Biochemist: The target is a DUF3606 domain-containing protein from Luteibacter anthropi, possibly just one domain of it: MNVVGINTTDLSKIRIDINQATDLRYWMRNLGVTAHELCLAVAAAGDVPTDVRAEIRRRRRMFAPDRA

The starting minibinder is: SPEKRRRLARIFREMLRSIRSVPDVDRRSYRKARRYAYAAFPLVKVSPDDDEAVARSIRLLLESVDESSLDEALKRIIKRYLRRIIEVLESDD

Co-folded model of the target and the binder:
Amino acid sequence: MNVVGINTTDLSKIRIDINQATDLRYWMRNLGVTAHELCLAVAAAGDVPTDVRAEIRRRRRMFAPDRA
Amino acid sequence: SPEKRRRLARIFREMLRSIRSVPDVDRRSYRKARRYAYAAFPLVKVSPDDDEAVARSIRLLLESVDESSLDEALKRIIKRYLRRIIEVLESDD
């Protein structure tokens, strides 16, 4: 987890590292996704949290079976 | 199975080595290619007893590679190794 213990004002410096188990679990909880969803999103969108969230939303819109 | 896991680890290492060996590709393209390759490892690791789930996710990763802006030489390498990973996951070993 990229905790702001130093009071950084630039959230754009926070990066997701899916190869670090603690970070993977943190972002799974923070974004509300499975490990598989998170890994796929990071591969496609990179490691910036806002980009990853957007990619998750894009994928869920494409594969949301309960939308009529 | 332990043998299947060893085969997968070997394929992963070969993929990374092959990406590094492609000449005349810029640094950003190598980083992007490595990002795709490094995503394959946690997918295998987080579901060690569910090869079908991992294979499904690797197929989605393969589609992402295909749709990406990666250099074509890098796409070909990554797709080849991801297909080999799927073959191992789906084998009766």

How does it sit on the target?

Structural biologist: All structures and effects on binding here are a prediction model's presumably reasonable guesses, not measurements. The binder lays helices 2 and 3 against a mostly helical surface. From helix 2, Arg35 hydrogen-bonds to the target backbone, Tyr36 and Ala39 cover target Ala43, and Pro42 and Leu43 meet target Cys39. From helix 3, Leu60 and Leu61 rest on target Leu40. Binder Ser47 and Ser57 both hydrogen-bond to target His36.

Biochemist: What does L60Q do in the first round?

Structural biologist: It is predicted to be harmless but no improvement, so the starting design remains the parent sequence. Glutamine lies against target Leu40 as leucine does, perhaps because its methylene groups supply enough nonpolar surface.

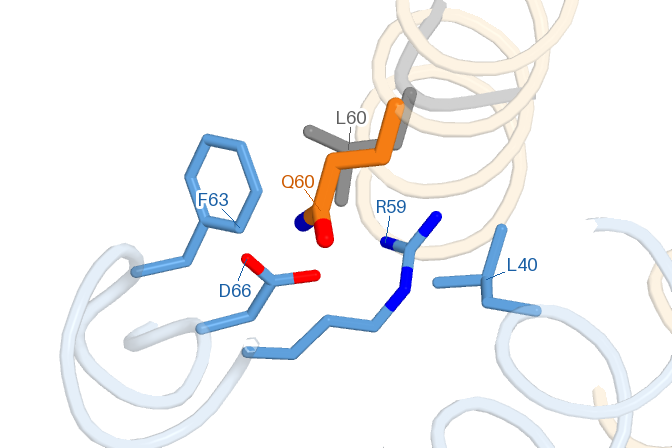
L60Q near target Leu40, Arg59, Phe63 and Asp66, with the old side chain gray, the new one orange and target residues blue. In every panel, a dashed line is a polar contact in that particular model; the text follows the consensus of the predictions, so the two can differ.

Biochemist: How about L43S, V46I and S57L together?

Structural biologist: Predicted binding is far weaker. In the parent sequence, Leu43 covers target His36 and Cys39, Val46 touches target Ala35, and Ser57 bonds to His36. The variant cannot be placed reliably, but losing both a hydrophobic side chain and a hydroxyl beside that histidine is a plausible cause.

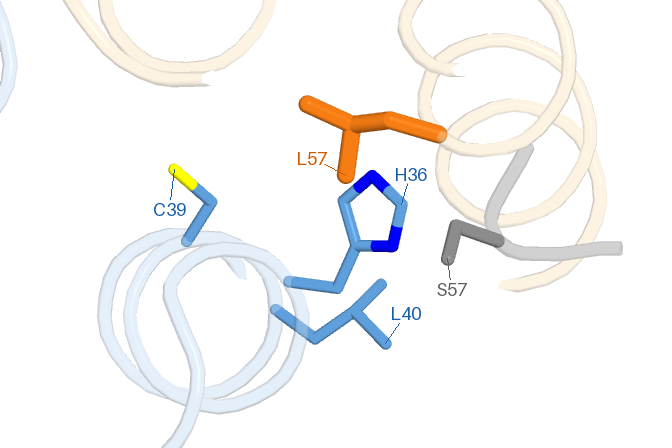
S57L with target His36, Cys39 and Leu40.

Biochemist: And Y38Q, P42N and S57L?

Structural biologist: That set is computed to be strongly unfavorable, and its docking is uncertain. Binder Tyr38 only grazes target Asn19, whereas Pro42 sits against target Ile18 and Cys39. Asparagine would bring a polar amide to that nonpolar patch, and the Ser57 hydroxyl goes again, so I cannot separate the effects.

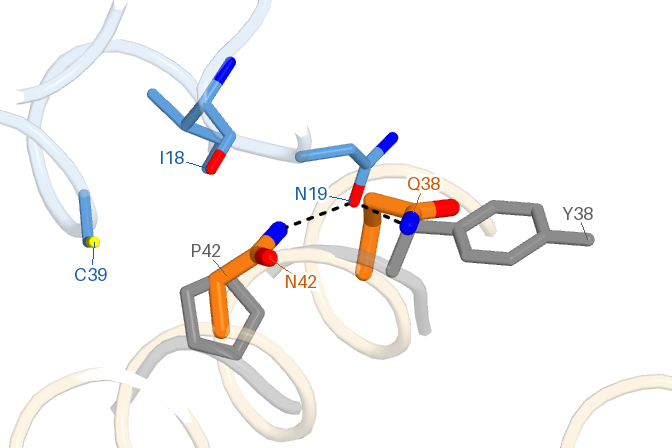
P42N and Y38Q with target Ile18, Asn19 and Cys39.

Biochemist: What happens with Y38K, P42H and L43N, all in helix 2?

Structural biologist: They are predicted to diminish binding greatly. No dependable arrangement emerges. Binder Pro42 and Leu43 both give way to polar residues, which probably spoils the hydrophobic cover over target Cys39.

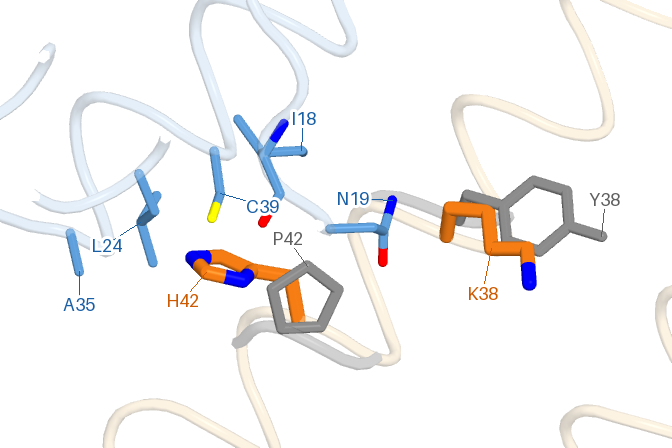
P42H and Y38K laid onto the parent's pose, with target Ile18, Asn19, Leu24, Ala35 and Cys39.

Biochemist: The next round combines L43A, A53R and I77V.

Structural biologist: It is far inferior by the score, with no clear binding mode. Alanine lacks leucine's reach toward target His36 and Cys39, which may matter. Binder Ala53 only brushes His36, and Ile77 in helix 4 has no consistent target contact, but changing either could contribute.

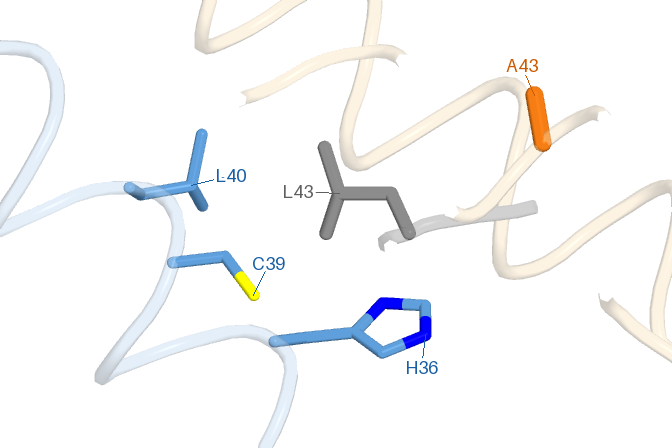
L43A overlaid on the parent's pose, beside target His36, Cys39 and Leu40.

Biochemist: What about Y38H alone?

Structural biologist: Predicted binding is about the same, and the parent sequence stays. Either ring merely skims target Asn19, so there seems little to gain or lose in this exchange.

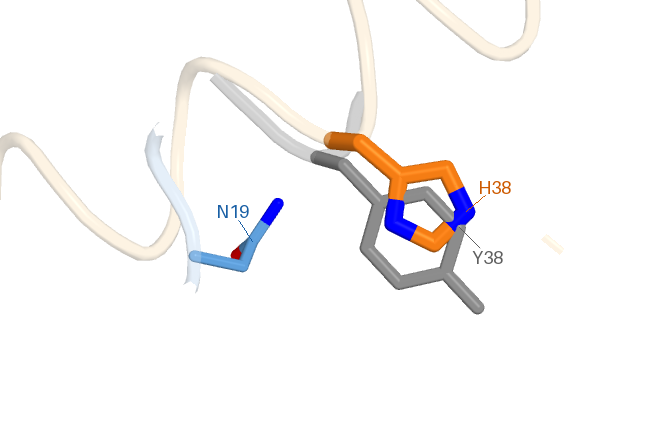
Y38H beside target Asn19.

Biochemist: And R35P?

Structural biologist: This substitution is predicted to be very harmful. Binder Arg35 hydrogen-bonds to the backbone of target Val42 and Ala43 and lies along Ala43 and Gly46, where the target helix ends. Proline cannot donate those bonds and may also distort helix 2. That is inference, since the variant has no trustworthy placement.

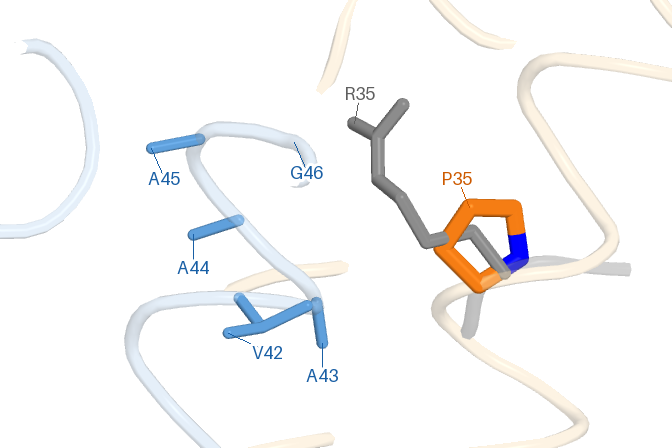
R35P superimposed on the parent's pose, with target Val42, Ala43, Ala44, Ala45 and Gly46.

Biochemist: What does L43T do by itself?

Structural biologist: Predicted binding is much weaker, and the complex becomes ill defined. Here binder position 43 is isolated as the cause. Threonine is shorter, more polar and branched near the backbone, so it probably cannot cover target His36 and Cys39 as leucine does.

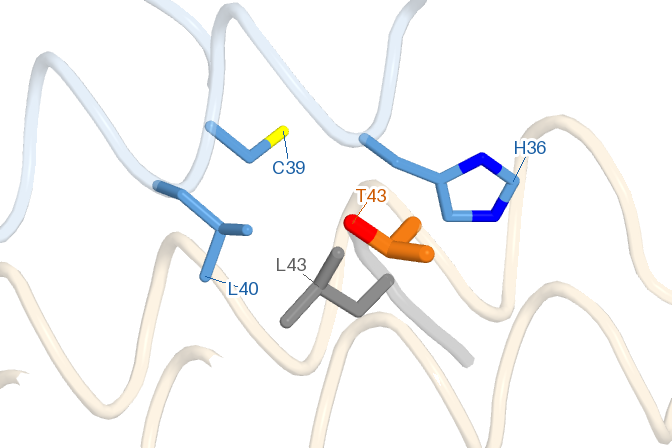
L43T with target His36, Cys39 and Leu40.

Biochemist: How does S47H fare, in the loop after helix 2?

Structural biologist: It is computed to be unfavorable. The serine's hydrogen bond to target His36 disappears, and the new histidine finds no lasting partner, perhaps being too bulky for that geometry. Farther away, binder Arg35 loses its packing against target Ala43.

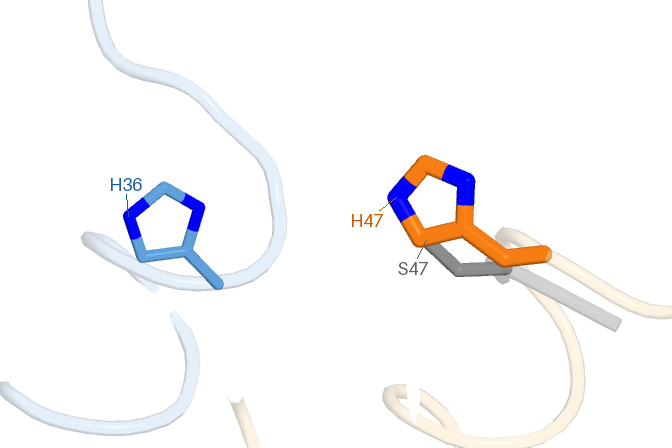
S47H beside target His36.

Biochemist: What comes of A39M, P42G and S64I?

Structural biologist: Together they are predicted to diminish binding sharply, leaving the binder's position unresolved. Methionine may crowd the spot where binder Ala39 meets target Ala43. Glycine removes the ring that touches target Ile18 and Cys39, and isoleucine cannot reproduce Ser64's hydrogen bond from helix 3 to target Arg59. Any of these could be responsible.

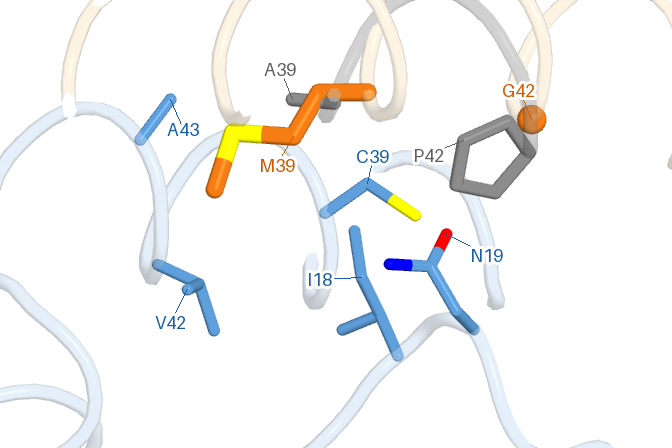
A39M and P42G with target Ile18, Asn19, Cys39, Val42 and Ala43.

Biochemist: And S47D, V54W and L60Y?

Structural biologist: The combination is far inferior by the score. In the parent sequence, Ser47 bonds to target His36, Val54 hardly reaches it, and Leu60 meets target Leu40. Two large aromatics on helix 3 might obstruct docking, though there is no reliable structure to show it.

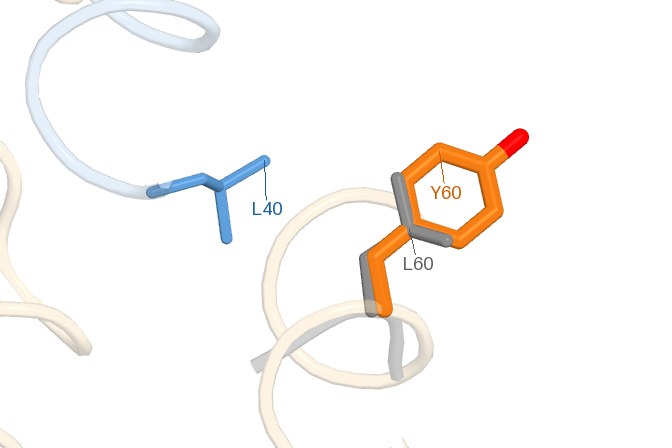
L60Y laid onto the parent's pose, next to target Leu40.

Biochemist: What about R35K, L43F and L61F?

Structural biologist: They are computed to be highly unfavorable, with no settled fit. Charge and hydrophobic character are conserved, so shape may be the issue. Lysine lacks arginine's broad hydrogen-bonding group for the target backbone, and rigid phenyl rings may fit poorly where the leucines meet target His36, Cys39 and Leu40.

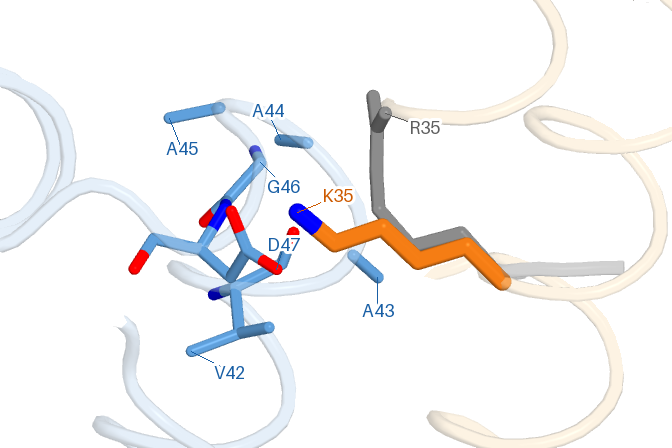
R35K overlaid on the parent's pose, with target residues Val42 through Asp47.

Biochemist: How does a round with F41Y, A53Q and V54Y turn out?

Structural biologist: Predicted binding is far weaker, and the placement is doubtful. Binder Phe41 has only glancing contact with target Asn19, as do Ala53 and Val54 with target His36. Those contacts don't explain so large a loss.

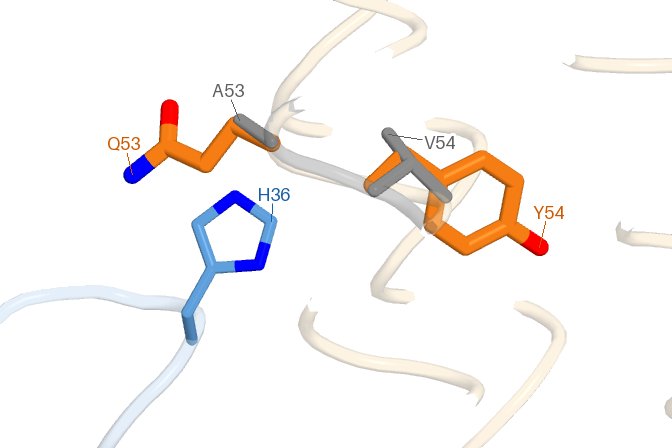
A53Q and V54Y beside target His36.

Biochemist: And A39I, S57Y and L61M?

Structural biologist: That trio is predicted to be very harmful, yielding no convincing complex. Small binder residues facing target Ala43 and His36 become bulky, which could hold the helices off the surface and cost the Ser57 hydrogen bond. The role of methionine, replacing a leucine against target Leu40, is unclear.

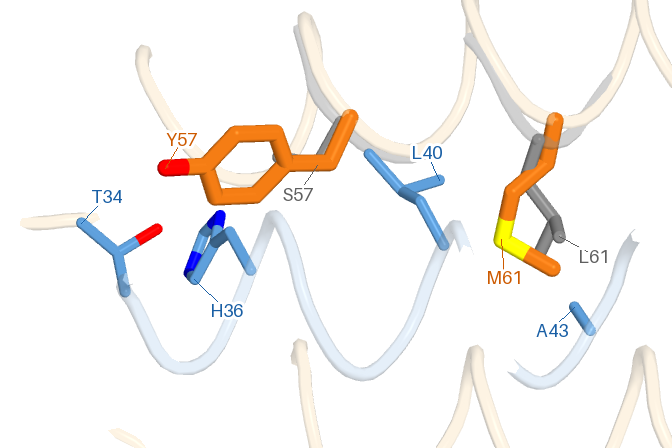
S57Y and L61M superimposed on the parent's pose, with target Thr34, His36, Leu40 and Ala43.

Biochemist: What does S47Y do?

Structural biologist: It is predicted to diminish binding greatly. Tyrosine leans on target Ala35 and hydrogen-bonds to its backbone, but the bond to target His36 is gone. Together with S47H, this suggests that a ring here sacrifices a valuable interaction, even when it finds other contacts.

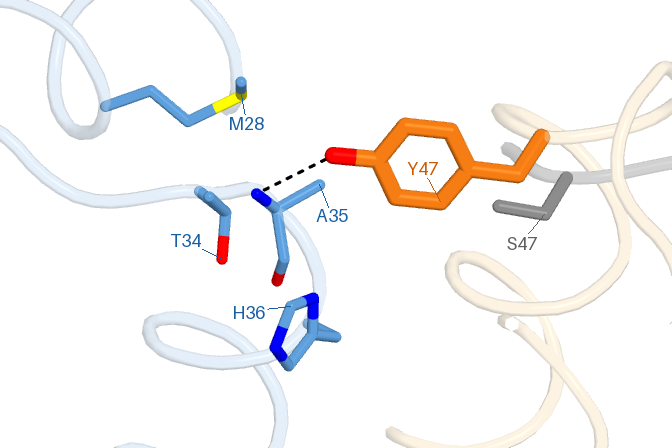
S47Y with target Met28, Thr34, Ala35 and His36.

Biochemist: And L43M?

Structural biologist: Predicted binding is stronger, and this variant becomes the parent sequence. Met43 keeps the packing against target His36 and Cys39, extends to Leu40, and adds a backbone hydrogen bond to His36. A long, flexible, nonpolar chain seems to follow this surface better than a branched one. Elsewhere, binder Ala39 gains contact with target Cys39 and binder Glu67 forms a salt bridge with target Arg58, while binder Tyr36 lets go of target Ala44.

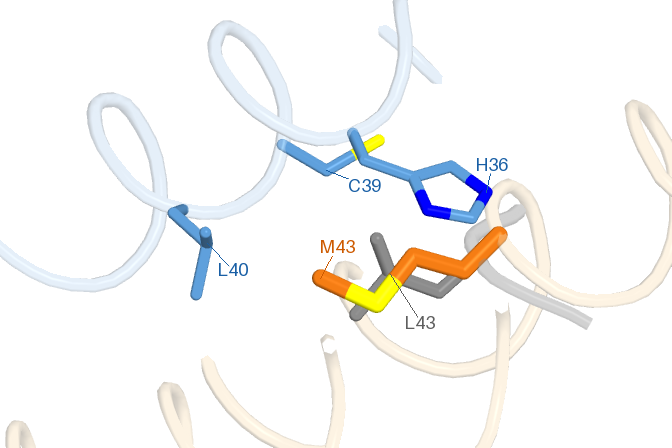
L43M with target His36, Cys39 and Leu40.

Biochemist: On that background, what do F12K, P42V and A53Y do?

Structural biologist: They are predicted to boost binding greatly, and all three join Met43 in the parent sequence. Val42 retains proline's contacts with target Ile18 and Cys39 but not the one with Asn19, and valine may suit helix 2 better. Tyr53 packs against target His36, which alanine scarcely reaches. Position 12, in helix 1, has no persistent target contact before or after.

Binder Val54 also settles against target His36, and binder Tyr38 trades a backbone hydrogen bond to target Asn19 for packing. Met43's backbone bond is lost, as is Val46's packing against target Ala35. Fuller coverage of the histidine is a plausible explanation, but no single substitution can take the credit.

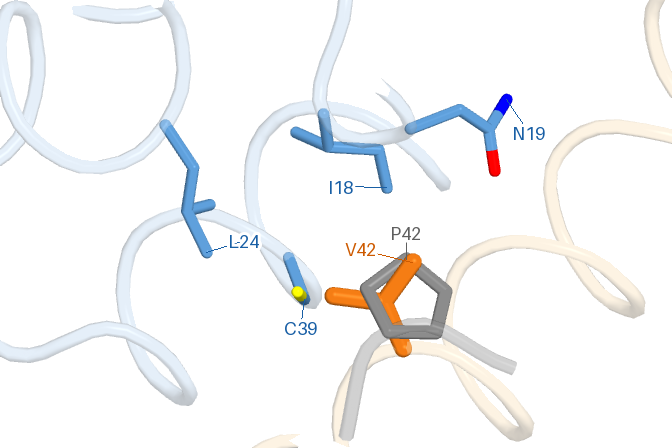
P42V with target Ile18, Asn19, Leu24 and Cys39.

Biochemist: What about S47D on its own now?

Structural biologist: It is computed to be neutral, so the parent sequence keeps serine. Aspartate preserves the hydrogen bond to target His36, although binder Met43 slips off target Leu40. This fits a preference for short polar side chains at 47. It also casts suspicion on the aromatics that accompany S47D in the earlier round, though the background differs.

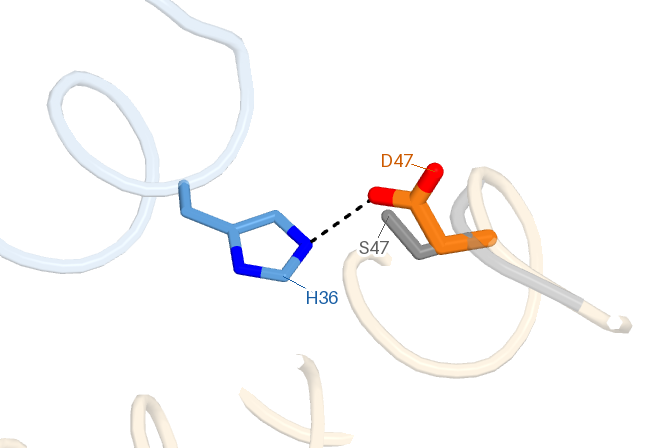
S47D beside target His36.

Biochemist: And Y38L, V42Q and V46I?

Structural biologist: The variant is inferior by the score and is not carried forward. Leu38 loses tyrosine's contact with target Asn19. Gln42 still meets target Ile18 and Cys39 and adds a hydrogen bond to the Ile18 backbone, while Ile46 gains packing against target Leu24 and Ala35. Losing the ring or partly burying an amide may outweigh those gains, but the contacts don't settle it.

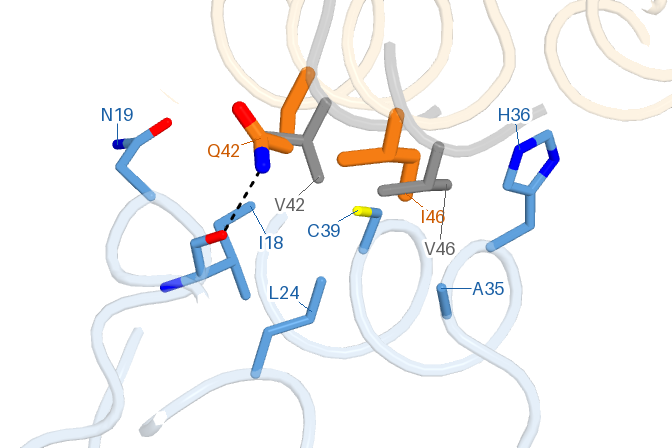
V42Q and V46I with target Ile18, Asn19, Leu24, Ala35, His36 and Cys39.

Biochemist: Which design is best overall?

Structural biologist: The one carrying F12K, P42V, L43M and A53Y. Its predicted binding is far stronger than the starting design's, and its interface is confidently modelled. Its sequence is: SPEKRRRLARIKREMLRSIRSVPDVDRRSYRKARRYAYAAFVMVKVSPDDDEYVARSIRLLLESVDESSLDEALKRIIKRYLRRIIEVLESDD

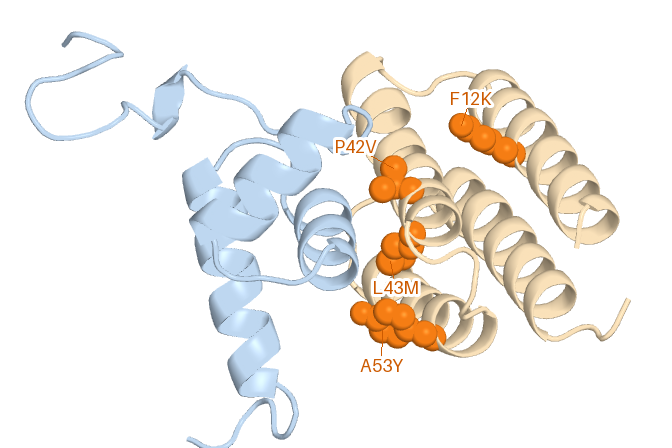
The whole final complex, with the target pale blue, the binder pale orange and side chains that differ from the start as orange spheres.

Biochemist: So what does this target want from a binder?

Structural biologist: The predictions favor close coverage of target His36, Cys39 and Leu40. Methionine at binder position 43 is the clearest individual preference. Nonpolar Val42 against target Ile18 and Cys39, and aromatic Tyr53 against target His36, are favored as part of a combination. Small polar residues at binder positions 47 and 57 supply hydrogen bonds to that histidine.

Around this center, the best design keeps Arg35 on the target backbone, a small Ala39, Leu60 and Leu61 over target Leu40, and Ser64 and Glu67 paired with target Arg59 and Arg58, respectively. Histidine at 38, aspartate at 47 and glutamine at 60 each appear tolerable.

The predictions disfavor proline at binder position 35, threonine at 43, and histidine or tyrosine at 47. Less certainly, because the evidence comes from combined substitutions, they argue against other short or polar residues or phenylalanine at 43, polar residues or glycine at 42, and added bulk at 39, 54 and 57.